Client: The target is a bacterial protein annotated as Pathogenicity locus, possibly one domain of it: MPRAPAALPRDVAAELLRIPGIGRAMAGDLHALGIRRVADLVEADPQVLYERLCRLSGARQDPCVLYTFRCAVYFSRHTAHDPELLKWWNWKDRT

The starting binder is a nanobody: QLQLVESGGGLVQAGGSLRLSCTASGSALAMGWFRQGPGKEREFVAYITLIVGETYYADSVKGRFTISRDNAKNTLYLQMNSLKSEDTAVYYCAAITTVHNWQYNVWGKGTRVTVSS

The predicted pose of the binder on its target:
Amino acid sequence: MPRAPAALPRDVAAELLRIPGIGRAMAGDLHALGIRRVADLVEADPQVLYERLCRLSGARQDPCVLYTFRCAVYFSRHTAHDPELLKWWNWKDRT
Amino acid sequence: QLQLVESGGGLVQAGGSLRLSCTASGSALAMGWFRQGPGKEREFVAYITLIVGETYYADSVKGRFTISRDNAKNTLYLQMNSLKSEDTAVYYCAAITTVHNWQYNVWGKGTRVTVSS
């Protein structure tokens, strides 16, 4: 059984794991989408990220992934955060 | 379901070069190469992400091997230069195809590379 992540690079992991709702599994998703640092999300479109991920996997993903991307983009755009907006499930009906 | 077929293995003299190919039947989040030498554990060689083409290499091959991808042909390559006897192995193409799971979950059958002195 291969165990080697090919692998999430340490600097990428350190950056992306700062994002609320992003564990190592979803940090890999962002890495596959070309996101290396929190700053890379500032100009990102969460809907485009979601659609690209669905195309890469060949399947429609759970909408909570989109909500988590919306939360991640919000996180990247502010130095001070509303604690309620750091909860990815609050991004279902918010952009 | 994604299928991976390697080709390009063979016998080559030390110092020589060889290019491996891996044709994929579909999309992936990342693709890479692993190898297993005689009596050894399977080890990571290199991977590439498929949207932006970022590449990562094991230290033992850095500077000698180059991973690349032709998106139009859905084909992954491994250019191996300055080959050494310790590069002798079965080389496996591998892919990450599932979201929320940064682990290789699809594997080719492998192609053998033998580096003779």

Where do they meet?

Consultant: On the target's helices around His31 and Leu56, and along its N-terminal loop. Binder Leu29, Ile51 and Trp102 lie against the helices, while binder Glu54 forms a salt bridge with target Arg36. Numbering is sequential along each chain, not an antibody scheme. All structures and outcomes here are computed, not measured.

Client: If Leu29→Ala + Ile51→Val were built, would it beat the starting sequence?

Consultant: Probably not; it is predicted to fall far short, with no reliable pose. Binder Leu29 normally rests on target Ala32, Leu56 and Ser57, and binder Ile51 on target Leu33, Arg52 and Leu56. Shortening both probably leaves this largely hydrophobic patch poorly covered.

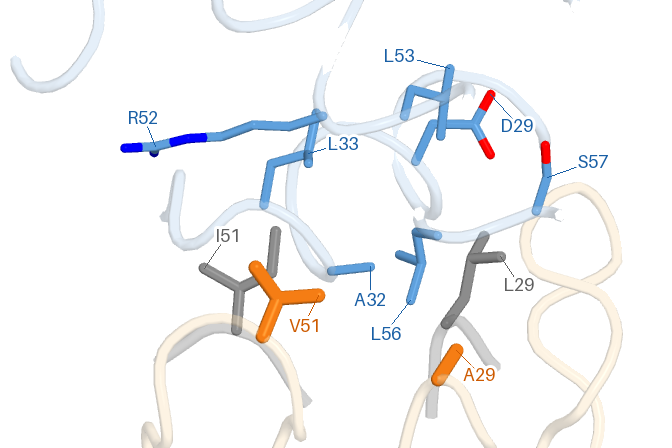
Leu29→Ala + Ile51→Val near target Ala32, Leu33 and Leu56, with old side chains gray, new ones orange and target residues blue. Throughout, dashed lines are the polar contacts of just the one model drawn; a bond that most other predictions lack is treated as absent in the text.

Client: Is Leu29→Gln + Trp102→Tyr harmful or helpful to the complex?

Consultant: Very harmful, by prediction, and no convincing complex emerges. Binder Trp102 spans target Leu8, Gly28, His31 and Ala32. Tyrosine offers a smaller ring, while glutamine brings a polar amide to the hydrophobic patch. Either could be responsible.

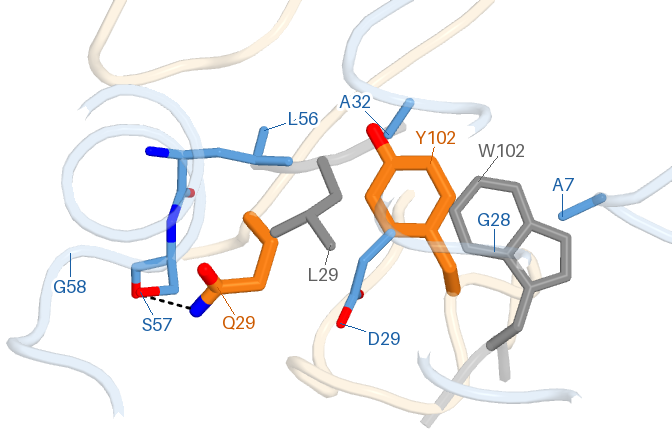
Leu29→Gln + Trp102→Tyr near target Gly28, Ala32 and Leu56.

Client: True or false: Thr97→Asp + Tyr104→Leu would outperform the parent sequence.

Consultant: False; it is expected to underperform badly, and its placement is uncertain. In the parent sequence, Thr97 only grazes target Ser57, and Tyr104 lies on target Ala6. The cost could come from the added charge or the lost ring.

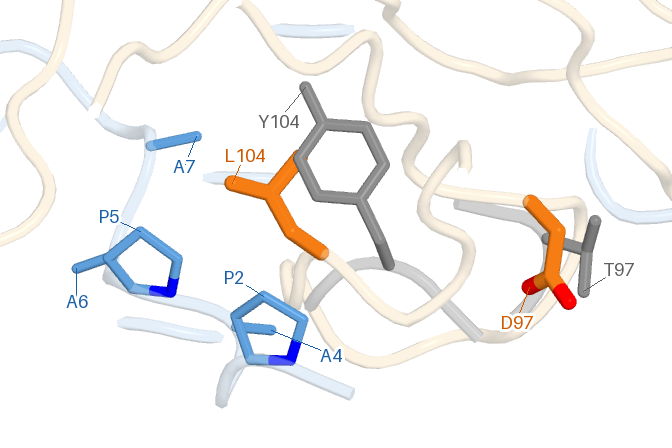
Thr97→Asp + Tyr104→Leu with target Ala4, Pro5 and Ala6.

Client: Would Tyr47→Leu + Ile51→Arg bind better than the parent sequence?

Consultant: Probably not; it is computed to be far worse, without a dependable pose. Leucine cannot make binder Tyr47's hydrogen bond to target His31, and arginine would replace Ile51's hydrophobic contacts with a positive charge near target Arg52. Both are plausible penalties.

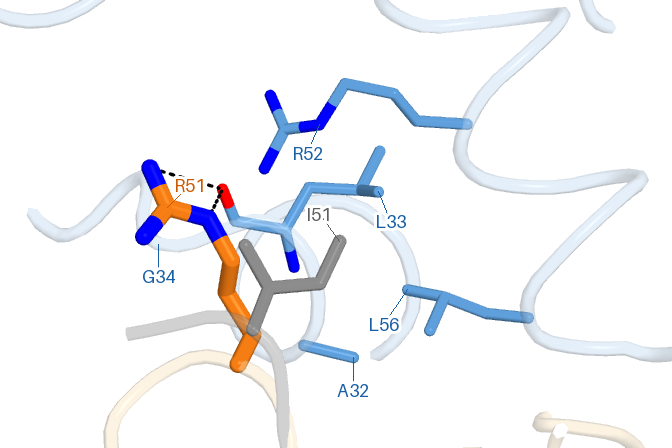
Ile51→Arg near target Leu33, Arg52 and Leu56.

Client: Does Leu29→Phe alone help or harm?

Consultant: The predicted harm is large, and the binder finds no clear position. Phenylalanine is still hydrophobic, so I infer that the space between target Ala32, Leu56 and Ser57 suits a branched leucine better than a broad, rigid ring.

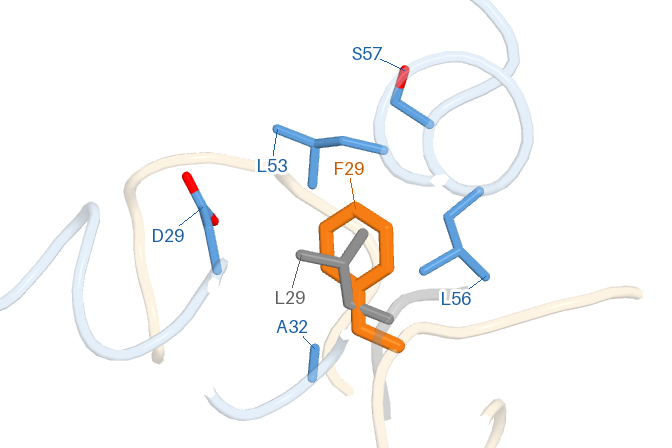
Leu29→Phe among target Ala32, Leu56 and Ser57.

Client: True or false: His100→Gly would outperform the parent sequence.

Consultant: True, it is predicted to bind better, and it becomes the parent sequence. Binder His100 touches target Met26 and Val65 and hydrogen-bonds to target Asp29 through both side chain and backbone. Glycine keeps only the backbone bond. Elsewhere, binder Leu29 reaches target Leu53, and binder Ser27 and Trp102 gain hydrogen bonds to the backbones of target Arg55 and Ala7, respectively, although binder Tyr56 leaves target His31. Removing the ring may let the surrounding interface settle.

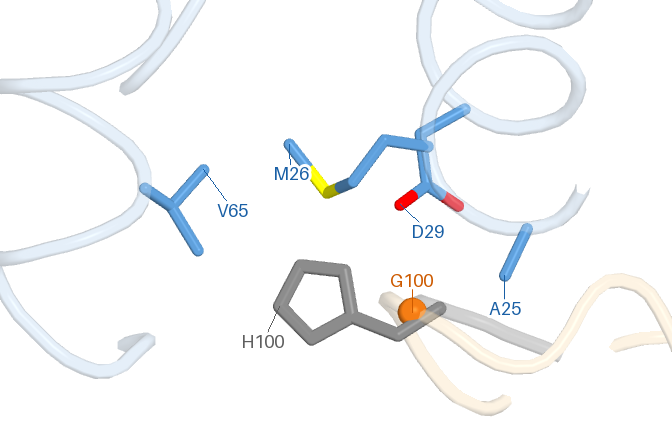
His100→Gly near target Met26, Asp29 and Val65.

Client: Assuming Val99→His were added, would that mutant win?

Consultant: Probably not; the prediction is much poorer and gives no trustworthy pose. Binder Val99 fits against target Leu53 and Gln61, where histidine may be too large or too polar.

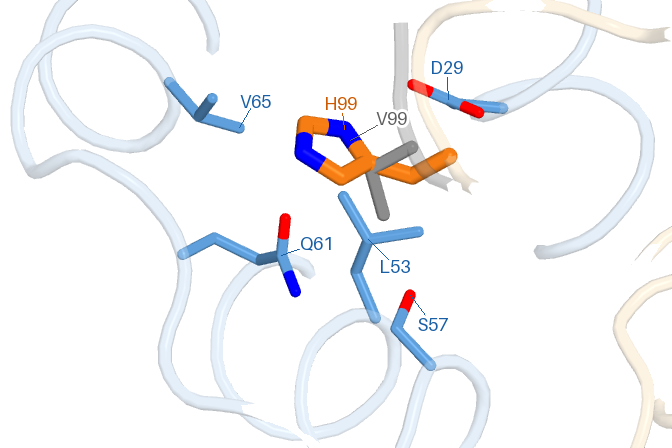
Val99→His near target Leu53 and Gln61.

Client: Is Ala28→Gly + Gln103→Arg helpful or harmful?

Consultant: Strongly harmful, as modelled. Binder Gln103 lies along target Arg3, Ala4 and Pro5; arginine keeps the latter two contacts but puts like charge beside Arg3. Binder position 28 still skims target Leu56, but binder Ser27 loses its hydrogen bonds to the target backbone and binder Ile51 leaves target Leu33. Repulsion and a looser loop could both contribute.

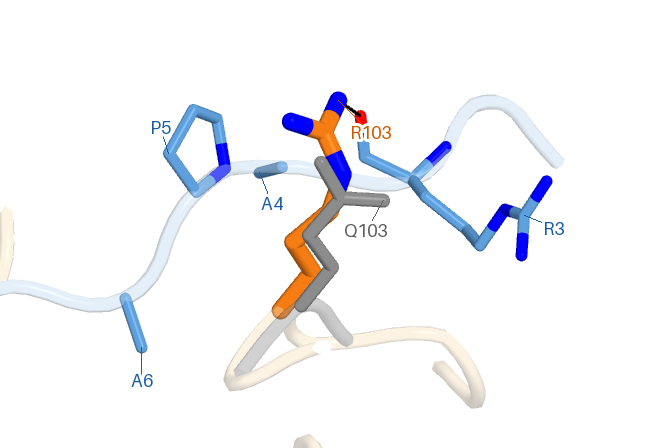
Gln103→Arg beside target Arg3, Ala4 and Pro5.

Client: True or false: Val52→Thr would improve on the parent sequence.

Consultant: False; predicted binding is far worse. Binder Val52 sits against target Gly34, which the similarly shaped but polar threonine hardly reaches. The hydrogen bonds to target Arg55 and Ala7 disappear, while binder Tyr56 regains target His31. These shifts do not clearly explain so large a drop.

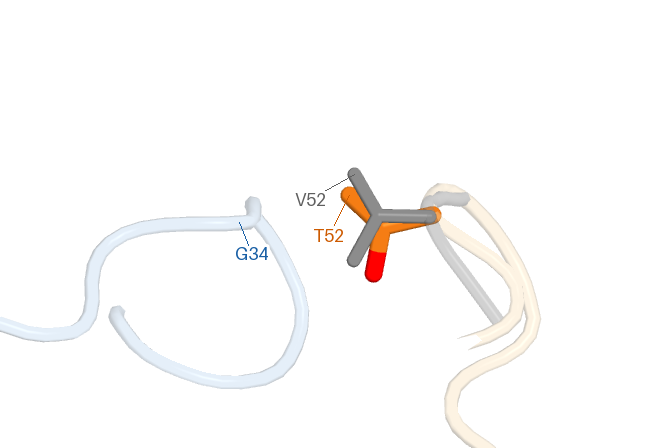
Val52→Thr beside target Gly34.

Client: With Gly100 in the binder, would Leu29→Phe beat the parent sequence?

Consultant: Probably not; again it is expected to fall far short, with no settled pose. Binder Leu29 now also contacts target Leu53, and the site apparently still cannot accommodate a ring.

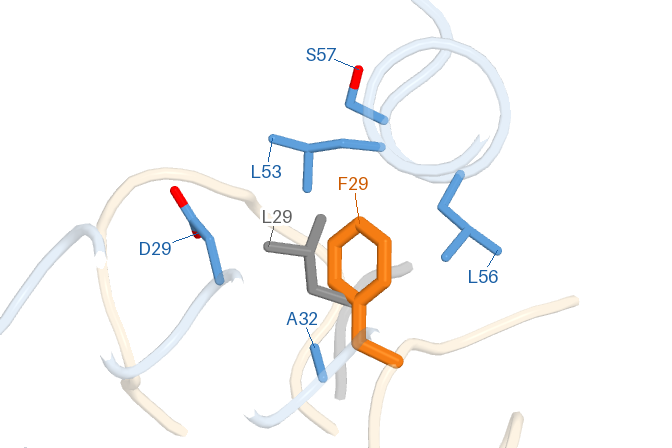
Leu29→Phe near target Ala32, Leu53 and Leu56.

Client: Does Val52→Gly + Tyr56→Leu harm or help the complex?

Consultant: It is predicted to help greatly, and both substitutions join the parent sequence. Binder Gly52 only brushes target Ala32 and Gly34, while binder Leu56 keeps tyrosine's contacts with target Ala7 and Pro9. Binder Tyr47 gains a hydrogen bond to the target's Ala7 backbone and binder Tyr104 meets target Pro5, though binder Ser27 loses its hydrogen bonds. Smaller side chains may seat the binder better against the N-terminal loop, but neither substitution can take sole credit.

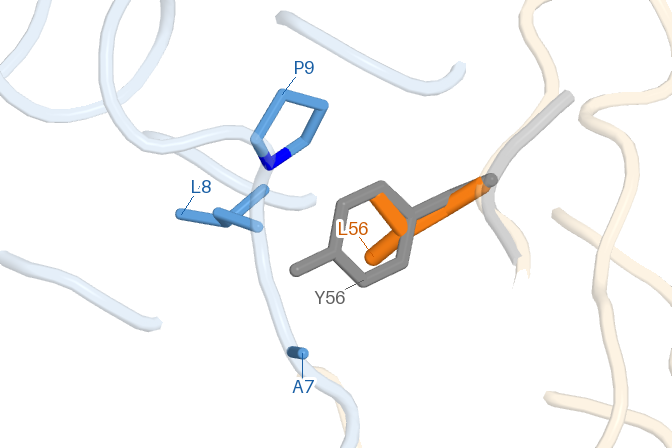
Tyr56→Leu beside target Ala7, Leu8 and Pro9.

Client: True or false: Ser27→Ile + Gln103→Tyr would outperform this parent sequence.

Consultant: False, it is computed to underperform. Isoleucine keeps the contact with target Leu56, and tyrosine those with target Arg3, Ala4 and Pro5. However, binder Ala28 loses its backbone hydrogen bond with target Leu56, and binder Thr98 its bond to target Arg3. The added bulk may displace these neighbours.

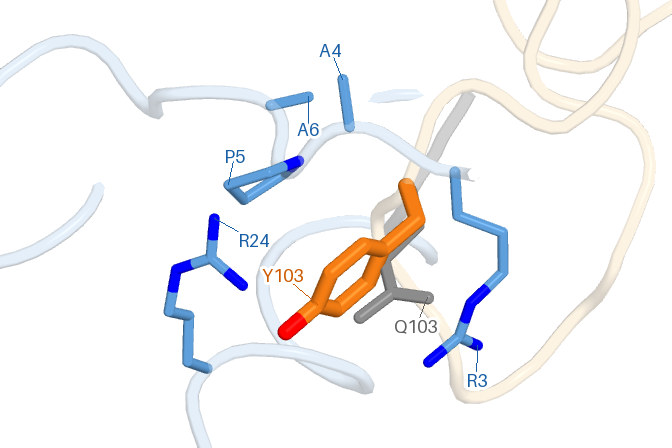
Gln103→Tyr along target Arg3, Ala4 and Pro5.

Client: Would a Thr49→Ile mutant come out ahead?

Consultant: Probably not; it trails far behind in the predictions. Either side chain touches target His31 and Ala32, but with isoleucine, binder Leu56 leaves target Ala7 and Pro9, and binder Thr98 loses its bond to target Arg3. A larger group here may wedge the N-terminal loop away.

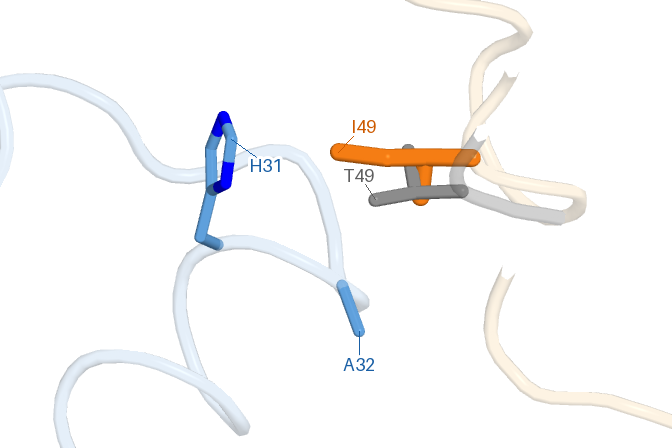
Thr49→Ile beside target His31 and Ala32.

Client: Is Asn101→Leu + Tyr104→Phe harmful or helpful?

Consultant: Helpful, by prediction, and both carry forward. Binder position 101 scarcely meets target Arg3 and Ala25 before or after. Binder Phe104 keeps the backbone hydrogen bond with target Ala4 and the contact with Ala6 but gives up Pro5, while binder Phe34 gains contact with target Ala4. Less polar side chains may suit this alanine-rich stretch, though the contacts reveal no clear cause.

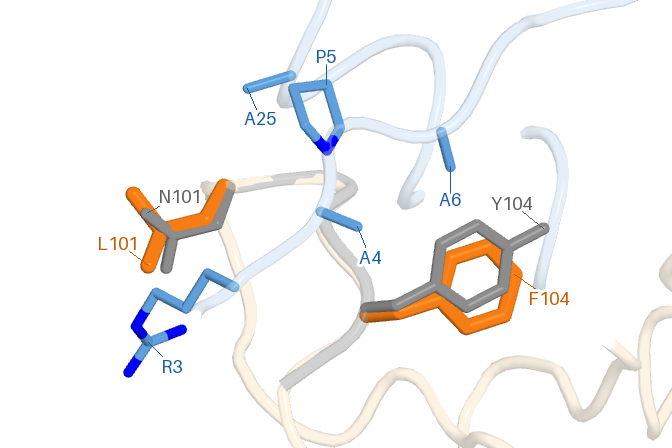
Asn101→Leu + Tyr104→Phe near target Arg3, Ala4, Ala6 and Ala25.

Client: True or false: Ala28→Trp + Leu101→Ala would bind better.

Consultant: False; weaker binding is expected. Binder Trp28 only grazes target Leu56 and lacks alanine's backbone hydrogen bond to it, although binder Ser27 gains a bond there. Binder Ala101 loses a faint contact with target Arg3. The missing backbone pairing may matter, but the two effects cannot be separated.

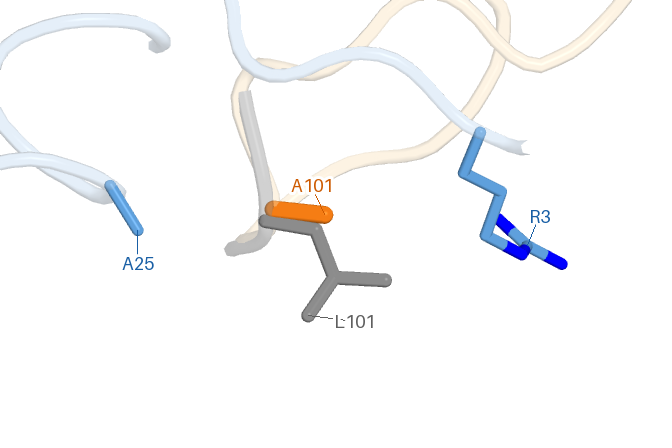
Leu101→Ala near target Arg3 and Ala25.

Client: If Leu29→Ser + Asn105→Tyr were built, would it beat the parent sequence?

Consultant: Probably not; it is modelled as far worse, with no credible arrangement. Small, polar serine is unlikely to replace leucine against target Leu53 and Leu56. Binder Asn105 normally touches target Arg3, and tyrosine's own effect there is unknown.

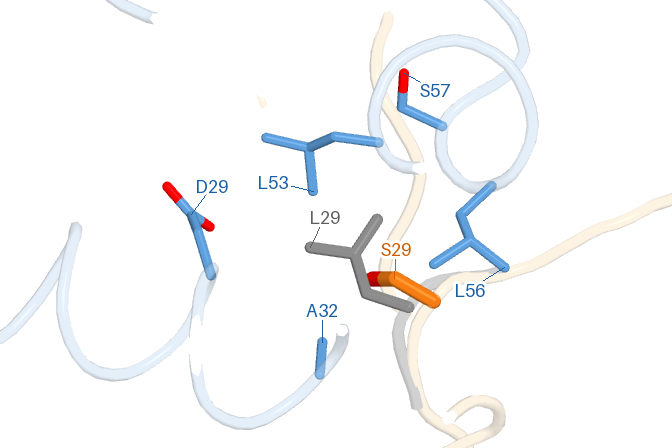
Leu29→Ser, laid onto the parent sequence's pose, near target Ala32, Leu53 and Leu56.

Client: Does Leu29→Phe + Asn105→Arg help or harm?

Consultant: It is predicted to harm severely, leaving the pose unresolved. Phenylalanine at binder position 29 could suffice, given its results alone. Arginine might add repulsion from target Arg3.

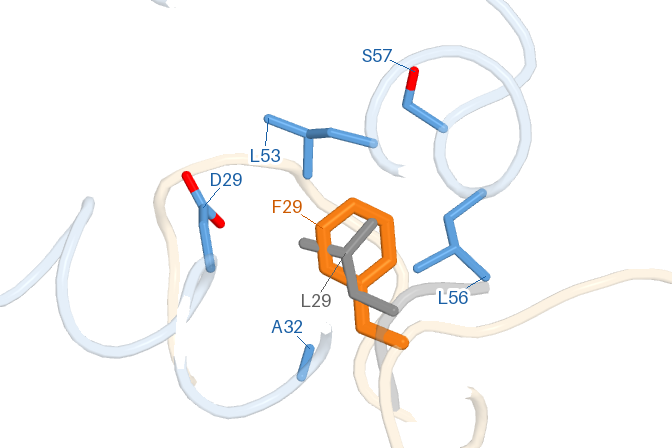
Leu29→Phe among target Leu53, Leu56 and Ser57.

Client: True or false: Tyr47→Gln would outperform the parent sequence.

Consultant: False; the prediction is roughly a tie, so tyrosine stays. Glutamine gives up target His31 but keeps the hydrogen bond to the target's Ala7 backbone and now rests against that residue. Some packing on target Pro5, Leu8 and Arg36 also goes. This suggests the ring is dispensable if a hydrogen-bonding group remains.

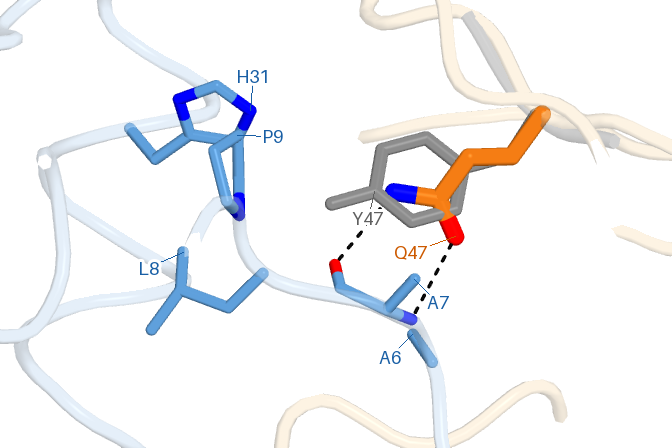
Tyr47→Gln near target Ala7 and His31.

Client: Would Thr49→Tyr beat the parent sequence?

Consultant: Probably not; predicted binding is far poorer, with no well-defined complex. Binder Thr49 is tucked against target His31 and Ala32. As with isoleucine, the likely problem is lack of room.

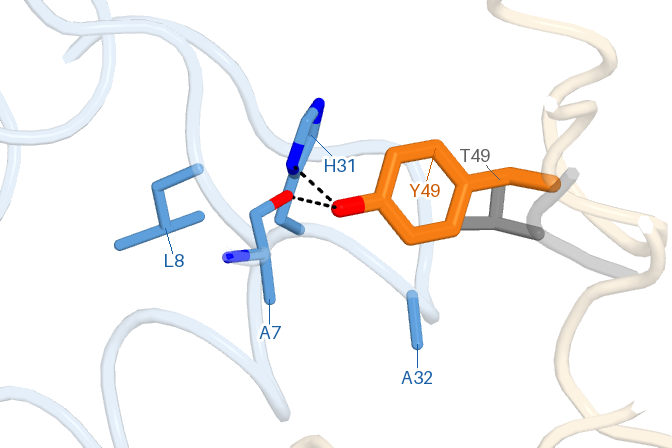
Thr49→Tyr near target Leu8, His31 and Ala32.

Client: Which design ranks highest overall?

Consultant: The one carrying Val52→Gly + Tyr56→Leu + His100→Gly + Asn101→Leu + Tyr104→Phe. It is predicted to bind far better than the start, with a confidently modelled interface.

Its sequence is: QLQLVESGGGLVQAGGSLRLSCTASGSALAMGWFRQGPGKEREFVAYITLIGGETLYADSVKGRFTISRDNAKNTLYLQMNSLKSEDTAVYYCAAITTVGLWQFNVWGKGTRVTVSS

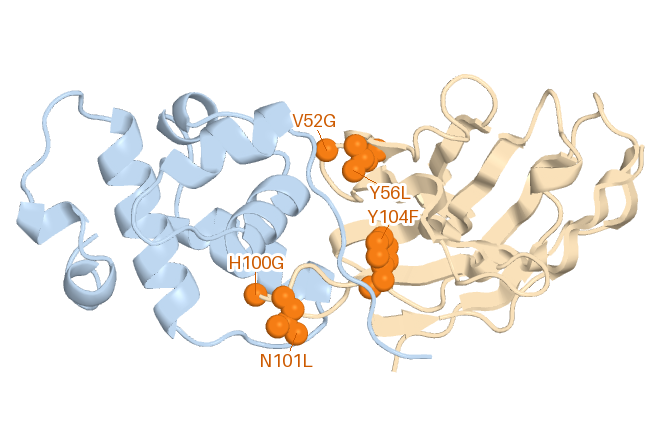
The whole final complex, with the target pale blue, the binder pale orange and side chains that differ from the start as orange spheres.

Client: What does this target want from a binder?

Consultant: On the helices, the predictions favor closely fitted hydrophobic side chains: binder Leu29, Ile51 and Val99 around target Leu53 and Leu56, with binder Trp102 bridging from target His31 and Ala32 to the N-terminal loop. The evidence is most direct for Leu29 and Val99, since the other two change only in pairs.

They also favor backbone hydrogen bonds, from binder Ala28, Gly100, Trp102 and Phe104 to target Leu56, Asp29, Ala6 and Ala4, respectively. Small or modest side chains suit several binder positions: glycine at 100, threonine at 49, and glycine at 52 together with leucine at 56. Leu101 and Phe104 help as a pair, and position 47 accepts tyrosine or glutamine.

The predictions argue against a ring at binder position 29, extra bulk at 49, threonine at 52 and histidine at 99. Less directly, from paired substitutions, they discourage small or polar residues at 29 and positive charge near target Arg3 or Arg52.